Substitutions in a minibinder directed at cytidine deaminase

The target was a cytidine deaminase from Bacteroidota.

Target sequence: MEEKEVKIRYTIYQTIEELSKEEQLLLEKAKIATKSAYAPYSGFNVGAAILLENGIIVTGNNQENAAYPSGLCAERVAMFAASSHYPDIPMKIIAITANSEKFEVNFPISPCGSCRQVMSEYETKQNQPMKVILMGSKGDIQVINTISGLLPFMFHADELKQKNI

Starting binder sequence: GRERVFRLDEGFLDDFEEFVQKYGYFHNYARAIYAMARYFRENADDDEEAAREVAENVRRMFGDRFVEAYVEDGELYVVFRERR

All structures and binding outcomes described here were computational predictions, and none was measured experimentally.

The first variant was L13Y/R31Y. In the binder's first helix, L13 rested on target S110, while R31, in the second, lay against target F44, V46, I109 and P111 and formed a salt bridge with E75. Carrying both substitutions, the binder was predicted to interact more weakly than the starting design, which remained the working design. No reliable pose emerged. Tyrosine could not have kept the salt bridge, although either substitution might have been responsible.

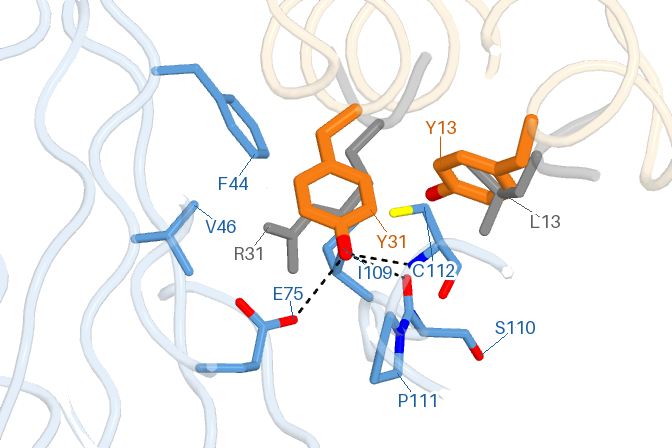
R31Y and L13Y near target F44, V46, E75, S110 and P111, with old side chains in gray, new ones in orange and target residues in blue. Only one of the repeated predictions is pictured each time, with dashes for its possible hydrogen bonds; some don't hold up in repeat predictions, and the text doesn't count them.

A32E/Y39V altered the second helix, where A32 touched target F44 and Y39 lay on target F103 and E104. Under these substitutions the predicted interface became weaker, and the binder could not be placed with confidence. A carboxylate beside a phenyl ring and the loss of a broad aromatic surface were both plausible causes.

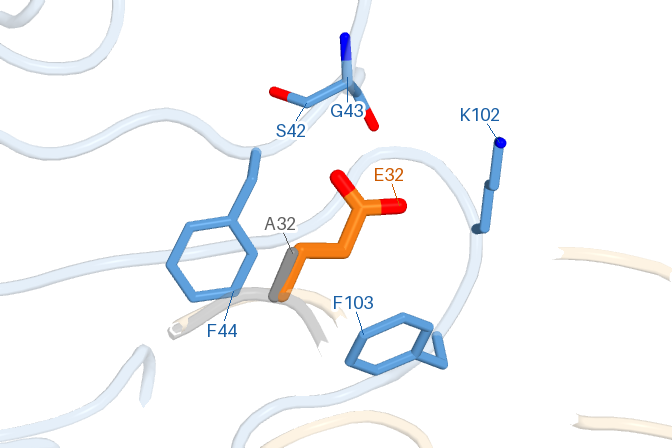
A32E beside target S42, F44 and F103.

In E17R/N28S, the original glutamate contacted target C112 and S114, hydrogen bonding to the latter, and the asparagine only grazed target S42, F44, V46, N62 and E64. The predicted effect on binding was unfavorable, and the pose was uncertain. Reversing the charge at position 17 may have broken the hydrogen bond, but its effect could not be separated from that of N28S.

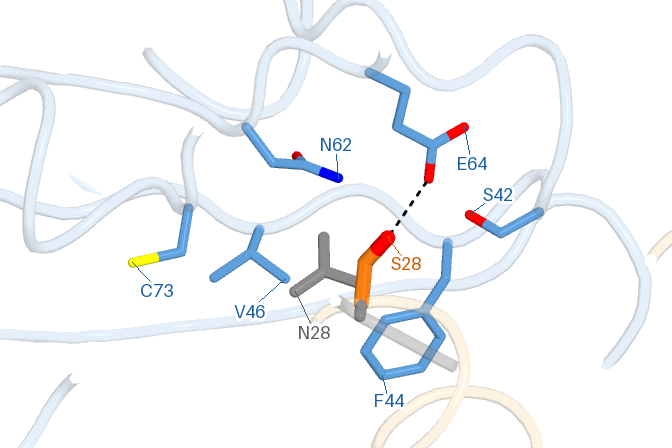
N28S among target S42, F44, V46, N62 and E64.

Y25F removed the hydroxyl from a binder loop residue that leaned on target Y68. In the model, this variant engaged the target about as strongly as the working design did, and it was not retained. The new ring only brushed Y68, suggesting that neither the hydroxyl nor close packing there contributed much.

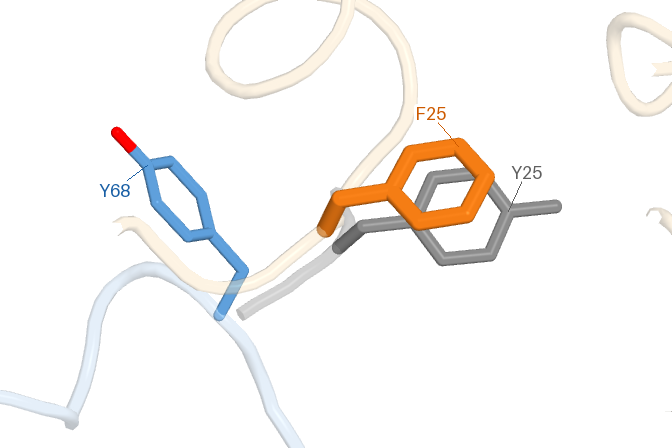
Y25F next to target Y68.

H27L/A35M changed two residues of the second helix. H27 lay against target G71, L72 and C73, hydrogen bonding to the backbone of the last two, and A35 sat on target F44, F103 and F107. The pair was predicted to be detrimental to binding and gave no dependable pose. Leucine lacked the polar atoms for those bonds, and methionine may have crowded the aromatic rings.

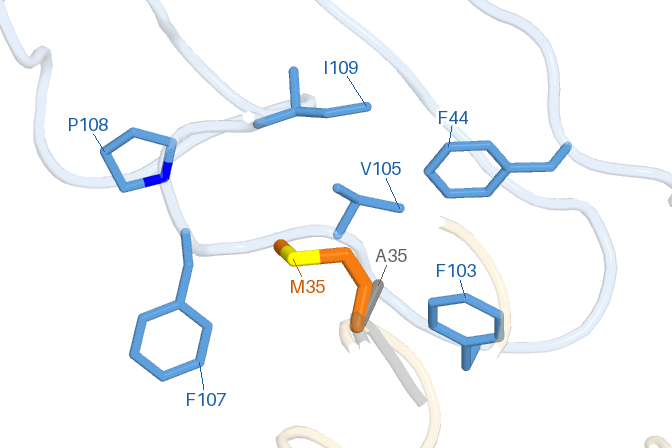
A35M against target F44, F103, F107 and I109.

G24M added a side chain to a binder loop glycine that lay at the edge of contact with target Y68 and P69. Relative to the working design, predicted binding was far weaker. With no trustworthy pose, the cause could only be inferred: the loop may have needed glycine's backbone freedom, or lacked room for a side chain.

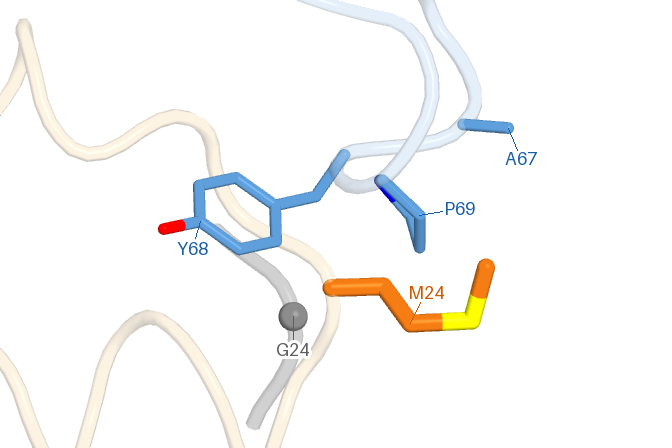
G24M near target A67, Y68 and P69.

R31Y was next tested alone, replacing the arginine that lay along target F44, V46, I109 and P111 and paired with E75. The binder carrying it formed a weaker predicted interaction and had no well-defined placement. This substitution was thus sufficient for a loss. Arginine probably suited the site because its flexible aliphatic stem met nonpolar residues while its charged tip reached the glutamate.

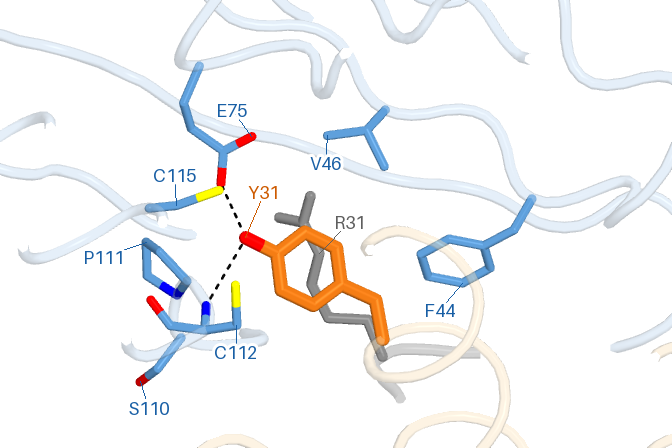
R31Y among target F44, V46, E75 and P111.

D14E lengthened the first-helix aspartate that formed a salt bridge with target R116. The modelled interface became neither appreciably stronger nor weaker, and the working design stood. The bridge persisted, and binder E17 gained hydrogen bonds to the backbone of target G113 and S114. Either acidic side chain apparently served.

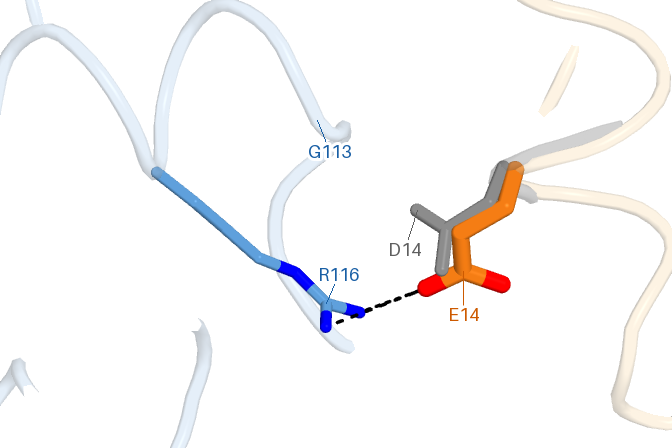
D14E with target G113 and R116.

G24F/A35R placed large residues at the binder glycine near target Y68 and P69 and the alanine against target F44, F103 and F107. The computed effect was strongly unfavorable, with no credible pose. The result resembled that of G24M, although a bulky charged group among the phenylalanines could also have contributed.

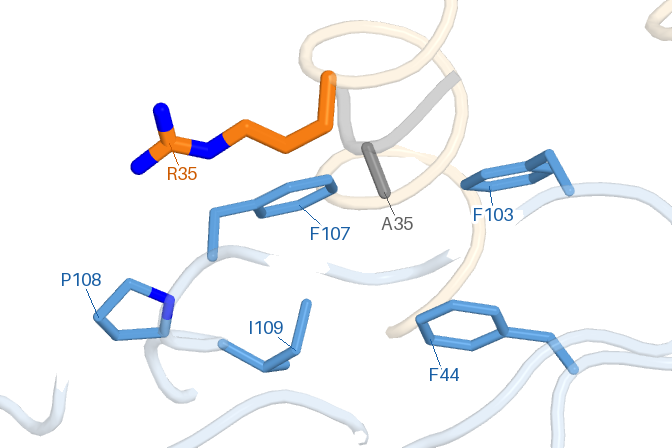
A35R facing target F44, F103, F107 and I109.

E42A/N57D involved two peripheral binder residues: E42 skimmed target N106, and N57, in the third helix, skimmed target K102. The variant was predicted to engage the target about as strongly as the working design, and was set aside. A42 made no lasting contact, D57 formed a salt bridge with K102, and binder F26 gained contact with target C73. The new ion pair may have been too exposed to solvent to add much.

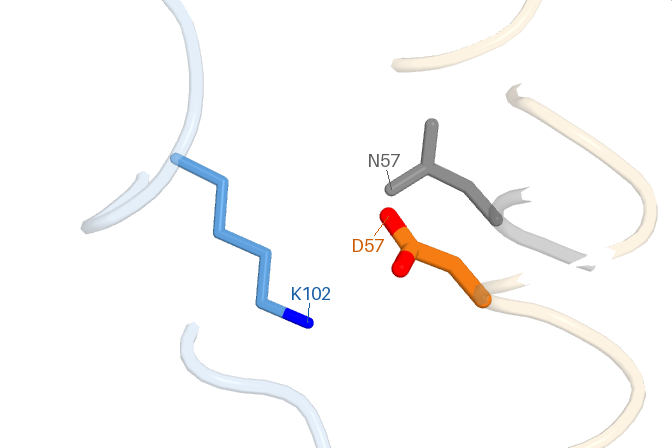
D57, introduced by N57D, beside target K102.

Q21E/N57Y replaced a first-helix glutamine in marginal contact with target S114, together with the asparagine near target K102. The pair was predicted to benefit binding and became the working design. E21 remained marginal, whereas Y57 packed against target F103 and hydrogen bonded to the backbone of target S42. Binder E17, F26 and Y29 gained contacts with the S114 backbone, C73 and E64 respectively, while R31 left F44. Tyrosine's combination of ring and hydroxyl was the likelier source of the gain, though it was not tested alone.

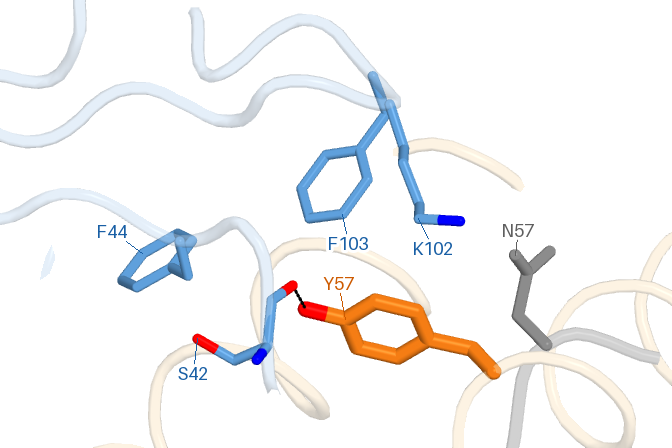
N57Y with target S42, F44, K102 and F103.

Y29F removed the hydroxyl from a second-helix residue lying on target S42, E64 and Y68. Compared with the working design, predicted binding was stronger, and the substitution was carried forward. F29 kept S42 and Y68 but exchanged E64 for Y41, and binder R31 regained target F44 while losing P111. A wholly nonpolar ring may have settled more easily between the target's tyrosines, with no hydroxyl to strip of water.

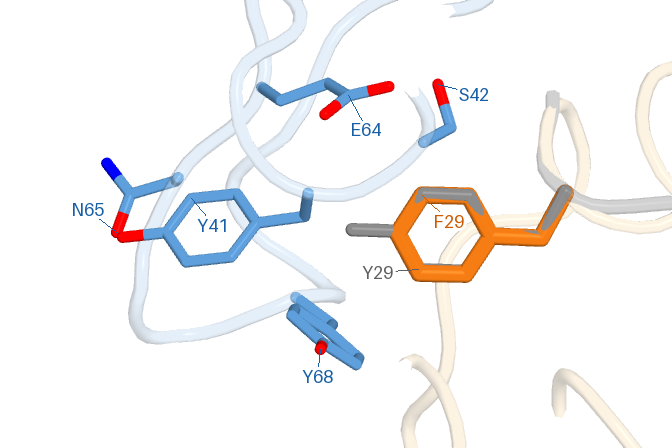
Y29F among target Y41, S42, E64 and Y68.

A35M was then tested alone, at an alanine now touching target F44, F103, F107 and I109. With methionine there, the binder formed a weaker predicted interaction than the working design. M35 touched the same residues, but binder L13 lost target S110, D14 lost its bridge to R116, and R31 lost F44. The longer side chain seemed to wedge the binder away from its other contacts.

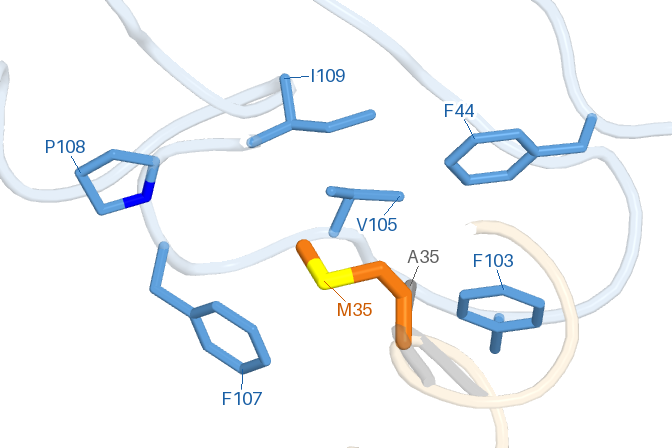
A35M beside target F44, F103, F107 and I109.

G24I/N28T introduced branched residues at the binder glycine by target Y68 and P69 and at the asparagine that lightly touched target F44, V46, N62 and C73. The predicted interface became far weaker, and the binder's position was unresolved. Methionine, phenylalanine and isoleucine at position 24 had each accompanied a large loss, pointing to a need for glycine, although N28T could have shared the blame.

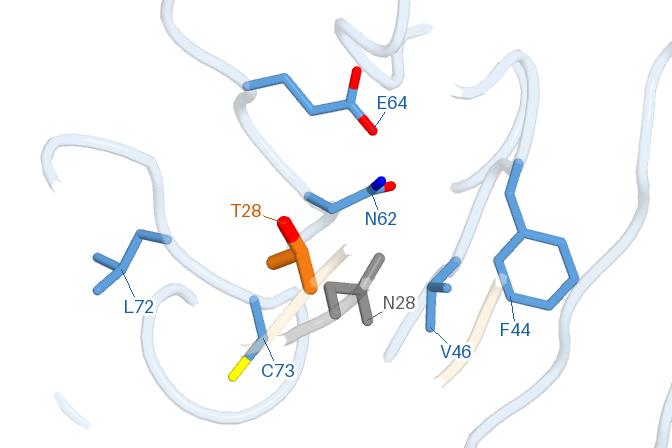
N28T near target F44, V46, N62 and C73.

In F26D/A37S, the binder's loop phenylalanine had covered target E64, Y68, G71, L72 and C73, whereas the second-helix alanine had no stable contact. The predicted effect was favorable, and this variant became the working design. D26 packed only against G71 and brought its negative charge close to E64, S37 stayed clear of the target, and binder Y57 lost a contact with target K102. These contacts did not explain the gain, and neither substitution could be credited individually.

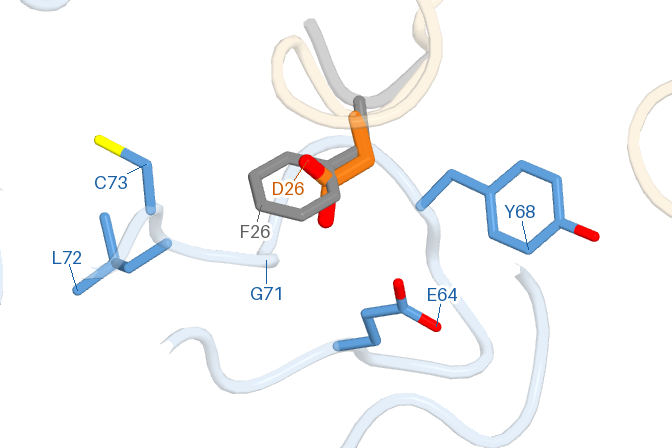
F26D with target E64, Y68, G71, L72 and C73.

F40Y added a hydroxyl to a second-helix residue that made no consistent contact with the target. The variant was modelled as engaging the target about as strongly as the working design, and was not kept. Y40 likewise found no steady partner, which probably accounted for the indifference.

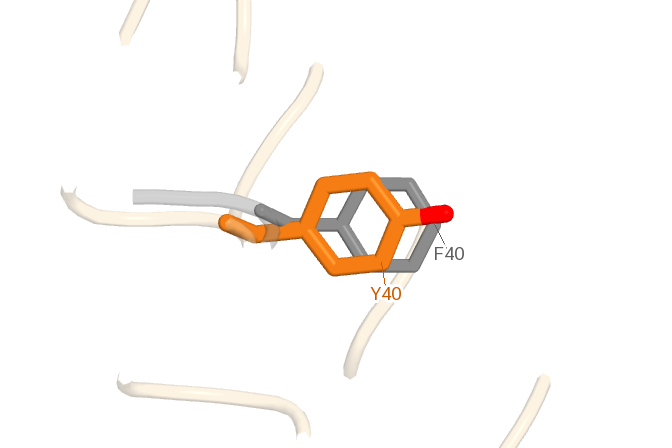
F40Y, with no target residue near enough to be drawn.

M36A/M61F replaced two binder methionines. M36 touched target F103, and M61, in the third helix, touched target S42 and hydrogen bonded through its backbone to target Y68. The pair was predicted to be beneficial and was adopted. A36 still reached F103, and F61 preserved the earlier contacts while adding target Y41. Binder Y57 regained target K102, while F29 lost Y41 and A35 lost I109. Aromatic packing on Y41, reduced bulk beside F103, or both could have helped.

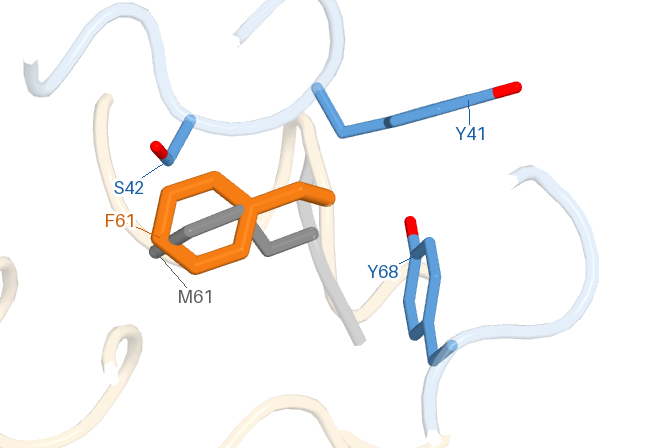
M61F against target Y41, S42 and Y68.

D14T/A35I changed the binder aspartate paired with target R116 and the alanine on target F44, F103 and F107. Against the working design, predicted binding was weaker, so the variant was discarded. T14 made no persistent contact, while I35 additionally reached target V105 and I109, and binder N28 settled on target F44. The extra packing may have failed to offset the lost salt bridge, or may itself have been crowding, as inferred for A35M.

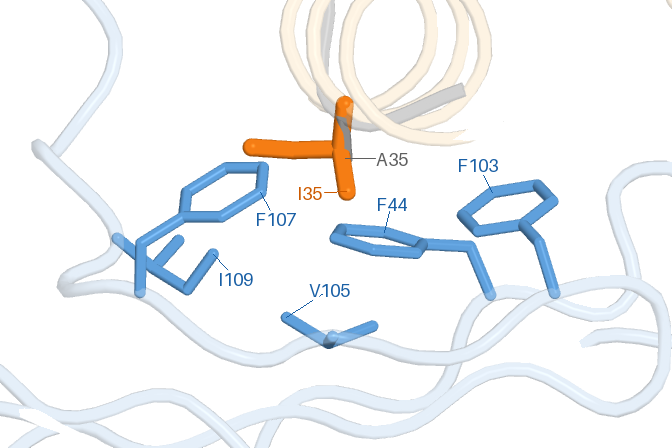
A35I among target F44, F103, V105, F107 and I109.

The best design overall carried Q21E/F26D/Y29F/M36A/A37S/N57Y/M61F. It had a confidently modelled interface and was predicted to bind far better than the starting design.

Final binder sequence: GRERVFRLDEGFLDDFEEFVEKYGYDHNFARAIYAASRYFRENADDDEEAAREVAEYVRRFFGDRFVEAYVEDGELYVVFRERR

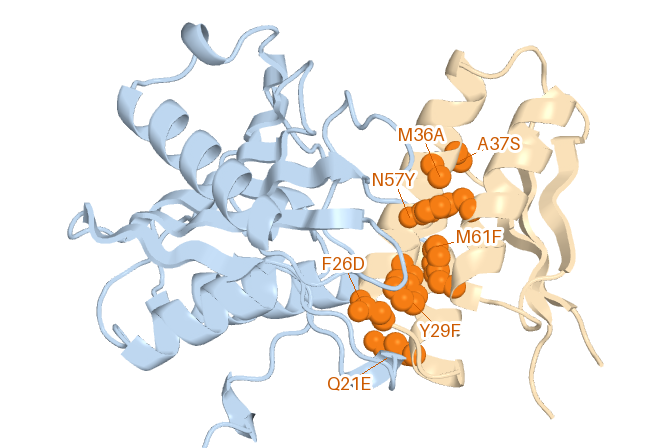
The final complex, with the target in pale blue, the binder in pale orange and side chains that differ from the start as orange spheres.

Taken together, the predictions favored a binder whose second helix lay close against target F44, F103 and F107, with alanine at binder positions 32, 35 and 36 and Y39 resting on target F103 and E104. They favored arginine at position 31, spanning nonpolar residues to reach target E75, and glycine at position 24, both supported by single substitutions. In the first helix, the preferred designs kept an acidic residue at position 14 for target R116 and glutamate at 17 for hydrogen bonding to target S114. H27 was also retained, though it finally lay on target C112 and S114.

Around target Y41, S42 and Y68, the predictions favored phenylalanine at binder positions 29 and 61, with tyrosine at 57 linking the S42 backbone to F103. Only the benefit of Y29F was isolated, and the gain that accompanied D26 and S37 remained unexplained. Positions 25 and 40 accepted either phenylalanine or tyrosine. The predictions argued against bulky residues at positions 24 and 35, against tyrosine at 31 and, less certainly, against removing the negative charges at 14 and 17 or introducing one at 32.